# Substitutions in an antibody Fv modeled against an ArnR1-like domain

The target was an ArnR1-like winged helix-turn-helix domain-containing protein from Nitrososphaerota.

Target sequence: MSEESIGDKFLRKLYEKTVKNGIESIDRDEIGNEIGMINMQMDNLIDELTSDGYIKKKGRTKIYLTDNGRKRAEF

Starting Fv, numbered sequentially along each chain: VH: QVQLKQSDAELVKPGASVKISCKASGYTFTSYYLHWVKQKPEQGLDWIGYIDPGKGDTKYNEKFKDKVTLTADKSSSTASMHLNSLTSEDSAVYFCKRYETGTDYWGQGTTLTVSS VL: DILMTQSHKFMSTSVGDRVSITCKASQDVRNWLAWYQQKPGRSPKVLIYSASKRATGVPDRFTGSGSGTDFTLTISNVQSEDLTDYFCQQTYGNQLTFGVGTKLELK

The predicted pose of the binder on its target:
């Protein structure tokens, strides 16, 4: 009965845009705009997922999955 | 098919409270924020706020935070907007919407008329 | 709040023409800008998201451009069904805001 959360959806899209395409990192705006988030929602989610160890920030706007993030995105 | 079905039009007296519902179908309810928007006749759109149906977290436009309470019931895939202390300024069409890249899903709108 | 200004509340055009509707944000919203169409008595419908990306099922004659503060919706080869209302919306700030709209009318 477990349902996909918004966080799960974000990580899955990040995995599709990076790991599946052989790209290490991507601009966060590309993910947020693709799944229909507003910028403030995306900022909050990225801070949460970063704090929880699922993603890391690179430069001003790029993000990538950690090993734990990849594992969560695959399930 | 993604659908957002809103409750019927309401005619209420000033000072009353009302609940407008939005039943979602055809998608995973907890995977998308649900937004609420107000539209008065001959006027633009006012964003009311959103809810994360999975966590229950909400965000309100400052001008509505004392007027509106947003809730979501995961078991029925239904989001609700509660408006209190109604005045004629609350008369409007209210929409729920799900924002998604490449497409947008809106409820059909619920007309609220506050009249003495 | 980020103010969204549509300088023309009304614009006149003819079927087959090219028309551009503008929207200006009071602050940089990068590409977090959407354009909506709304016909009388109907819910709004997204035309453009991310400033320039066309929504699913939207005809090629609708084109979005701009970034930062200045945005344009261009309709080429205007059709009779296009003679309705258009709103911009920013999704960058802490409070979402819409432009007041531009009504496209038959000349």
């Amino acid at each position: 009965m477990s349902e996909e959360s918004i966080g799960d959806k974000f990580l899955r899209k990040l995995y599709e845009k990076t790991v599946k395409n052989g790209i290490e990192s991507i601009d966060r705006d590309e993910i947020g705009n693709e799944i229909g988030m507003i910028n403030m929602q995306m900022d909050n989610l990225i801070d949460e997922l970063t704090s929880d160890g699922y993603i890391k920030k690179k430069g001003r706007t790029k993000i990538y999955l950690t090993d734990n993030g990849r594992k969560r995105a695959e399930f | 098919q993604v659908q957002l079905k809103q409750s019927d039009a309401e005619l209420v007296k000033p000072g009353a409270s009302v609940k407008i519902s939005c039943k979602a179908s055809g998608y995973t309810f907890t995977s998308y924020y649900l937004h609420w928007v107000k539209q008065k006749p001959e006027q633009g759109l006012d964003w009311i706020g959103y809810i994360d149906p999975g966590k229950g977290d909400t965000k309100y436009n400052e001008k509505f935070k004392d007027k509106v309470t947003l809730t979501a019931d995961k078991s029925s895939s239904t989001a609700s907007m509660h408006l209190n202390s109604l005045t004629s300024e609350d008369s409007a069409v209210y929409f729920c919407k799900r924002y998604e890249t490449g497409t947008d899903y809106w409820g059909q709108g619920t007309t609220l008329t506050v009249s003495s | 709040d980020i103010l969204m200004t549509q300088s023309h509340k009304f614009m006149s055009t003819s079927v087959g023409d090219r028309v551009s509707i503008t929207c200006k944000a009071s602050q940089d919203v990068r590409n977090w800008l959407a354009w909506y169409q709304q016909k009388p008595g109907r819910s709004p419908k997204v035309l453009i998201y991310s400033a320039s990306k066309r929504a699913t099922g939207v005809p090629d004659r609708f084109t979005g451009s701009g970034s930062g503060t200045d945005f344009t919706l261009t309709i080429s080869n205007v059709q009779s069904e296009d003679l309705t209302d258009y709103f911009c919306q920013q999704t960058y700030g802490n409070q979402l805001t819409f432009g007041v709209g531009t009504k496209l009318e038959l000349k």

All structures and effects on binding were estimated by computation, and none has been tested experimentally.

## Heavy-chain CDR-H3 and CDR-H1

Heavy E100A shortened a CDR-H3 glutamate that only grazed target Glu34 and Gly36. The variant's predicted binding paralleled that of the starting Fv, which remained the working design. Alanine was similarly peripheral, suggesting that the glutamate contributed little at this stage.

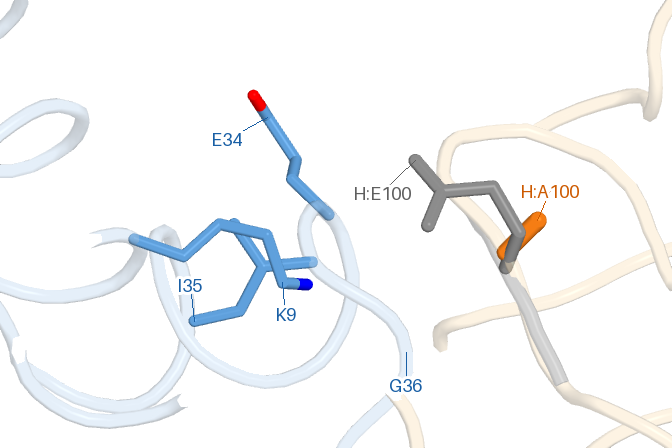
Heavy E100A near target Lys9, Glu34, Ile35 and Gly36, with the old side chain in gray, the new one in orange and target residues in blue. Each close-up shows one of several predicted models, with close polar atoms joined by dashes; the text follows the consensus of the predictions, so the two can differ.

Heavy Y33K replaced a CDR-H1 tyrosine that lay against target Ile6, Met37 and Gln41. The predicted verdict was an impaired binder. The variant could not be placed reliably, but a charge would plausibly be costly on this largely nonpolar patch.

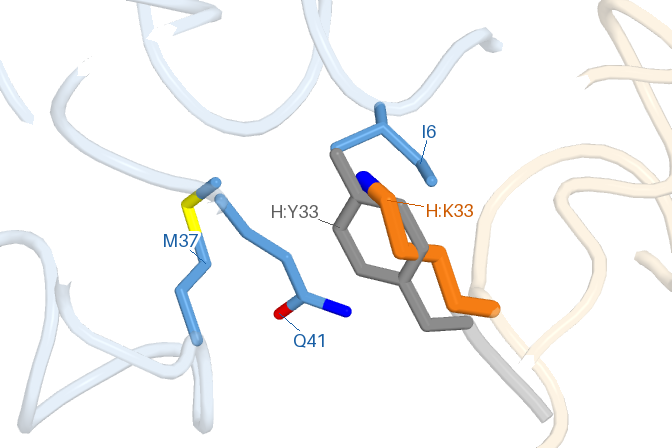
Heavy Y33K laid onto the earlier design's pose, beside target Ile6, Met37 and Gln41.

Heavy T30I/Y33H changed the same tyrosine along with Thr30, which hydrogen-bonded to target Glu3 and the Glu4 backbone. Predicted binding went down. Again no dependable pose emerged. Either the loss of the threonine hydroxyl or the more polar histidine ring could have been responsible.

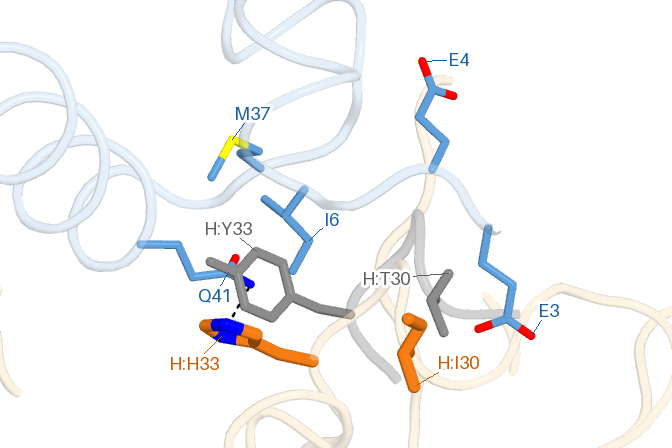
Heavy T30I/Y33H with target Glu3, Glu4, Ile6, Met37 and Gln41.

Heavy Y32S/T101D replaced Tyr32, which rested against target Lys9, and Thr101, which hydrogen-bonded to the target backbone from Asn33 to Ile35. The variant was predicted to outperform the working design and took its place. Heavy Ser32 hydrogen-bonded to target Lys9, and heavy Asp101 formed a salt bridge with target Lys13. Polar partners for these helical lysines probably outweighed the hydrogen bonds lost at heavy positions 31 and 101, although neither substitution was tested alone.

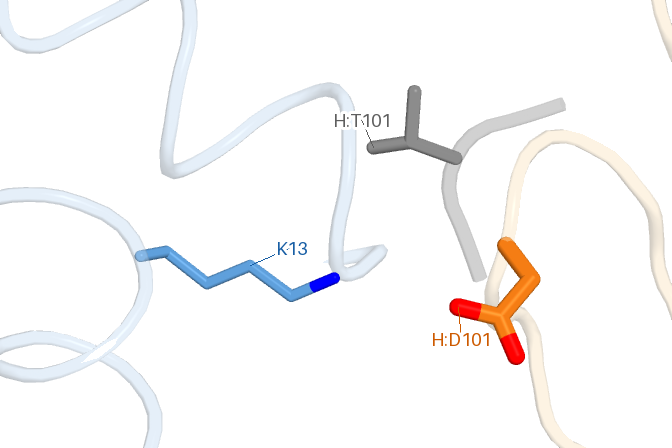
Heavy T101D beside target Lys13, with the old binder laid onto the new pose.

## Heavy-chain CDR-H2 and the surrounding loops

Heavy Y50G with light R30Y removed a CDR-H2 ring touching target Ile38 and Gln41, and a CDR-L1 arginine bonded to target Asp29 and Asn39. The model indicated an equivalent binder, and the pair was not kept. Neither new residue made a lasting contact. Heavy Trp47 reached target Ile38, and the arginine's repulsion from target Arg28 was gone, which may have offset the losses.

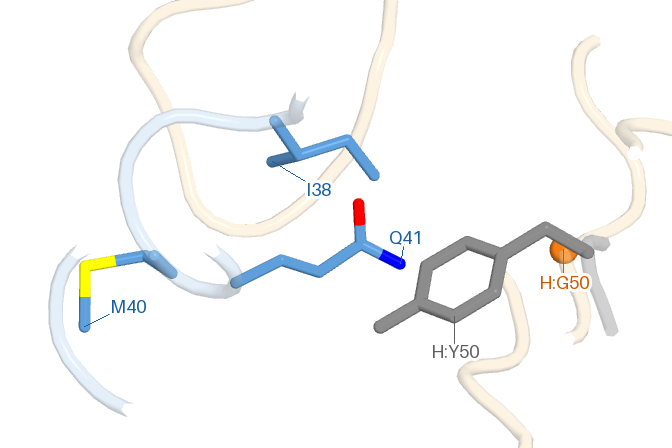
Heavy Y50G with target Ile38, Met40 and Gln41.

Heavy S31D altered a CDR-H1 serine that touched target Glu4 and Lys9. Computed binding fell. The aspartate formed a salt bridge with target Lys9 but also sat close to Glu4, where repulsion likely outweighed the gain.

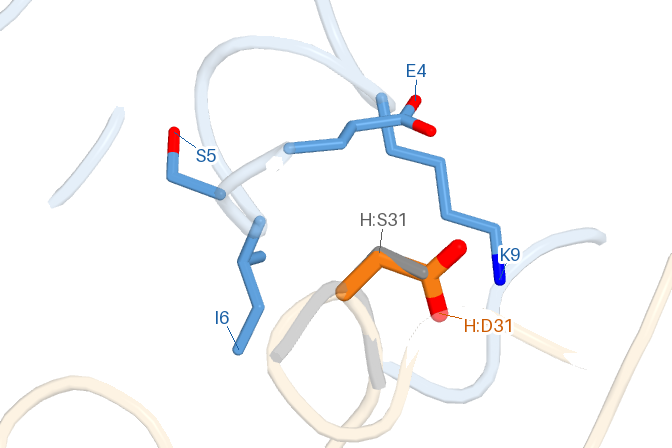
Heavy S31D with target Glu4, Ser5, Ile6 and Lys9.

Heavy D52E with light G93L lengthened an aspartate lying against target Ile6 and replaced a CDR-L3 glycine that had no stable contact. Predicted binding matched the working design, which was retained. The glutamate still met target Ile6, while the leucine only brushed Ile38 and Met40, apparently burying too little surface to matter.

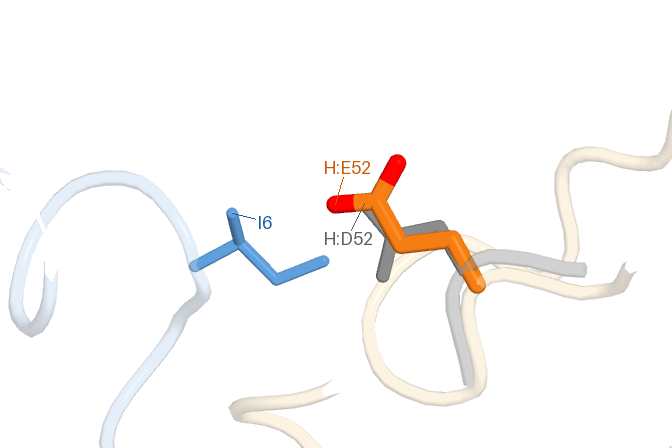
Heavy D52E beside target Ile6.

Heavy Y50F removed the hydroxyl from the tyrosine contacting target Ile38 and Gln41. The prediction was for an equivalent binder, and tyrosine stayed. Phenylalanine preserved both contacts, so the hydroxyl appeared dispensable.

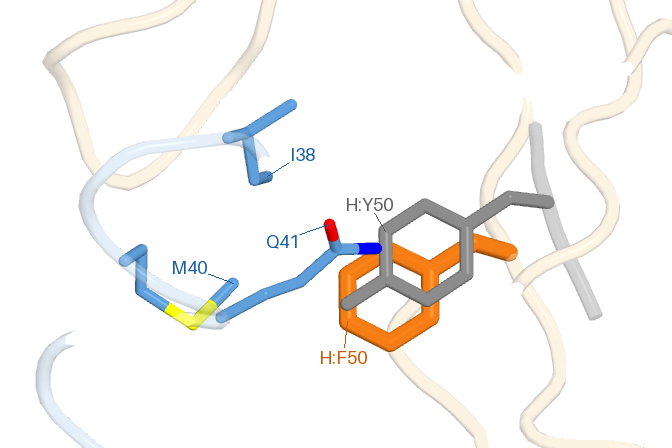
Heavy Y50F with target Ile38, Met40 and Gln41.

## Heavy-chain CDR-H1 at the target's N-terminal end

Heavy S32D replaced the serine hydrogen-bonded to target Lys9. Modeled binding was flat, and serine was kept. Aspartate converted the hydrogen bond into a salt bridge, whose benefit may have been canceled by the cost of stripping water from the charges.

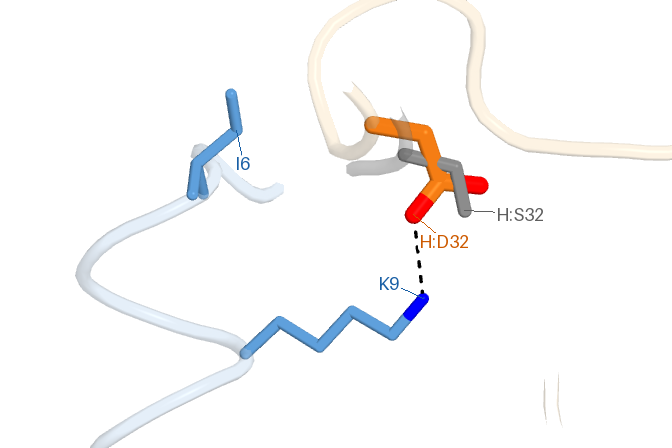
Heavy S32D with target Ile6 and Lys9.

Heavy T30D/S31R changed the threonine bonded to target Glu3 and Glu4, and the serine touching Glu4 and Lys9. The variant was predicted to underperform the working design. Its pose was uncertain, so contacts could not explain the result. Aspartate near the target's glutamates and arginine near its Lys9 were both possible sources of repulsion.

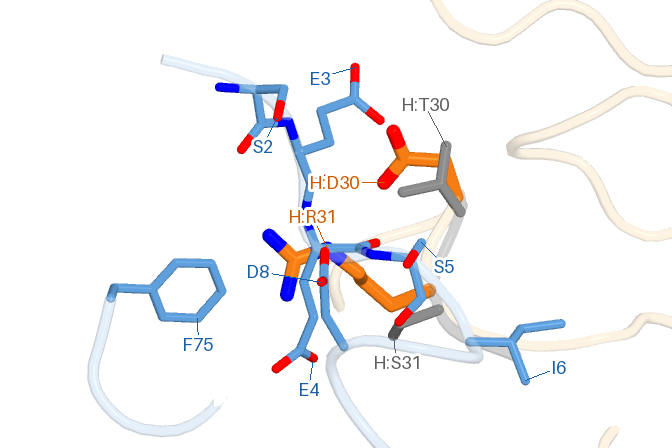
Heavy T30D/S31R laid onto the earlier design's pose, near target residues including Glu3, Glu4, Ser5, Ile6 and Asp8.

## CDR-H3 and light-chain CDR-L1

Heavy Y99F removed the hydroxyl from a CDR-H3 tyrosine resting on target Gly36. The predicted verdict was a greatly improved binder, which became the working design. The ring now met target Glu34 as well as Gly36. Light Asn31 also gained a hydrogen bond to target Asn33, and light Lys53 a salt bridge with target Glu30. The tyrosine's hydroxyl may have fitted poorly, with its removal letting both chains settle against this helix.

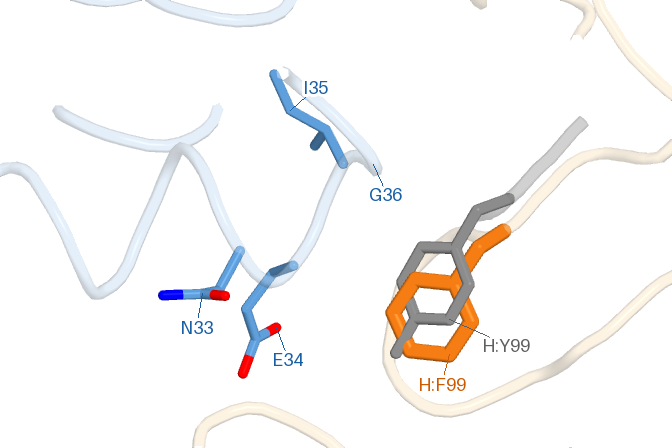
Heavy Y99F with target Asn33, Glu34, Ile35 and Gly36.

Light R30L/N31Y replaced the arginine bonded to target Asp29 and Asn39, and the asparagine bonded to target Asn33. Predicted binding dropped sharply. Leucine made no persistent contact. The tyrosine hydrogen-bonded to target Asp29, while light Trp32 lost its hold on target Asp29 and Gly32. Displacement of the tryptophan by its bulky new neighbor was a plausible cause, though the two substitutions were not separated.

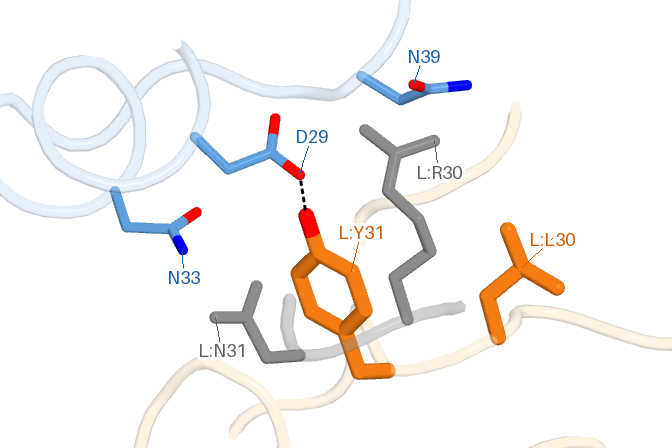
Light R30L/N31Y with target Asp29, Asn33 and Asn39.

Heavy F99N with light R30Y exchanged the ring on target Glu34 and Gly36, and the arginine paired with target Asp29. The variant's modeled binding paralleled the working design, which stayed unchanged. Light Tyr30 found no stable partner, but heavy Asn99 hydrogen-bonded to the target Gly36 backbone, and heavy His35 to target Gln41. A ring was therefore apparently not essential at heavy position 99, at least in this combination.

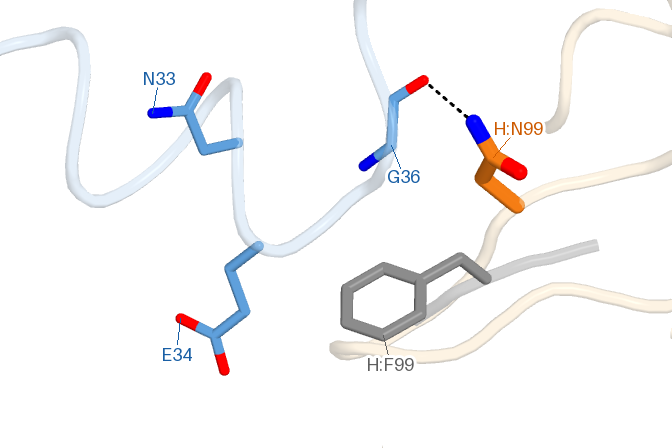
Heavy F99N with target Asn33, Glu34 and Gly36.

## Contacts along the target from Met37 to Gln41

Heavy Y33L replaced the tyrosine covering target Ile6, Met37 and Gln41, which by then also hydrogen-bonded to Gln41. The model indicated an improved binder, and the substitution was carried forward. Leucine touched the same residues without the hydrogen bond. Given the earlier lysine and histidine variants, this patch seemed to favor a nonpolar side chain over polar bonding.

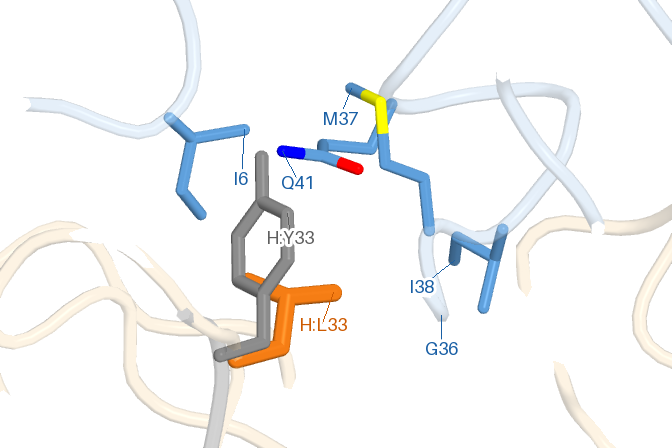
Heavy Y33L with target Ile6, Gly36, Met37, Ile38 and Gln41.

Light T91L enlarged a CDR-L3 threonine that touched target Ile38 and made a backbone hydrogen bond with target Asn39. Predicted binding held level, and threonine was retained. Leucine kept both interactions, as would be expected if the backbone mattered more here than side-chain size.

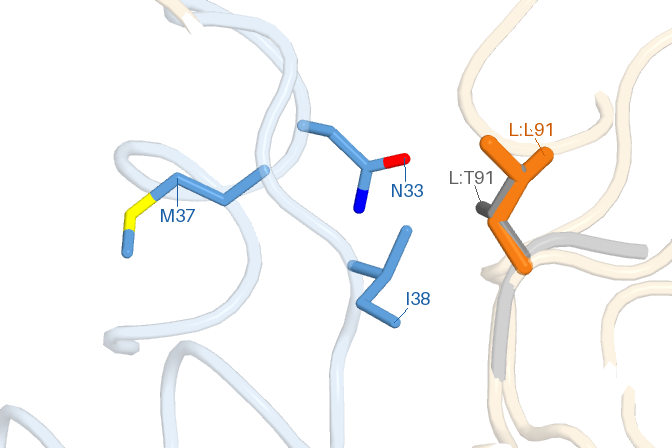
Light T91L with target Asn33, Met37 and Ile38.

Light N94T changed a CDR-L3 asparagine lying against target Met40. The variant was predicted to match the working design and was not adopted. Threonine made the same contact, suggesting that either small polar residue sufficed.

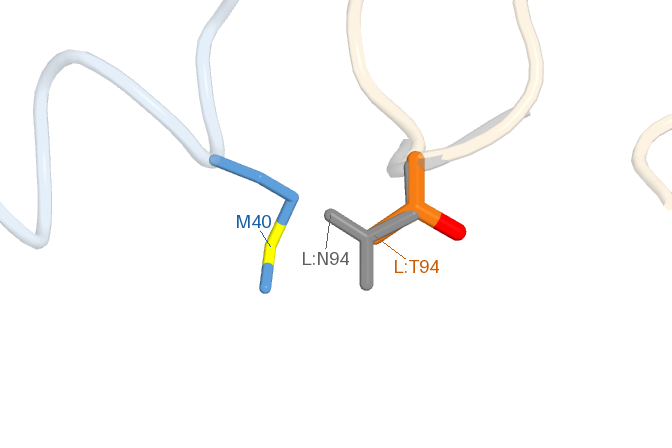
Light N94T beside target Met40.

## Final design and interface preferences

The best design carried heavy Y32S/Y33L/Y99F/T101D and an unchanged light chain. It had a confidently modeled interface and was predicted to bind far better than the starting Fv.

Final sequence: VH: QVQLKQSDAELVKPGASVKISCKASGYTFTSSLLHWVKQKPEQGLDWIGYIDPGKGDTKYNEKFKDKVTLTADKSSSTASMHLNSLTSEDSAVYFCKRFEDGTDYWGQGTTLTVSS VL: DILMTQSHKFMSTSVGDRVSITCKASQDVRNWLAWYQQKPGRSPKVLIYSASKRATGVPDRFTGSGSGTDFTLTISNVQSEDLTDYFCQQTYGNQLTFGVGTKLELK

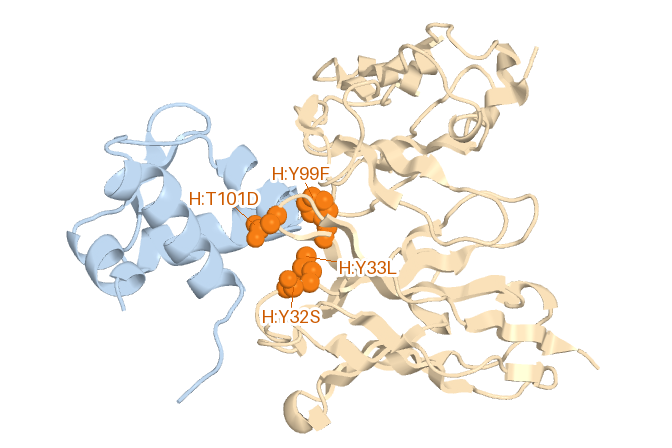
The final complex, with the target in pale blue, the binder in pale orange and side chains that differ from the start as orange spheres.

The predictions favored nonpolar leucine at heavy position 33, against target Ile6 and Met37, and phenylalanine over tyrosine at heavy position 99, against target Gly36. Asparagine was also tolerated at 99 alongside light R30Y. Target Lys9 and Lys13 were well served by heavy Ser32 and Asp101, introduced together, with no further benefit from an acid at 32. On the light chain, the models favored keeping Trp32 seated across target Asp29, Gly32, Asn33 and Ile38, with Asn31 beside it and the backbone of residues 91 and 92 bonded to target Asn39. Heavy positions 50 and 52 and light positions 91, 93 and 94 accepted the substitutions tried without predicted gain.

The predictions disfavored lysine at heavy position 33 and aspartate at heavy position 31, next to target Glu4. Paired variants also argued, less directly, for small polar residues at heavy positions 30 and 31 and against added bulk at light position 31.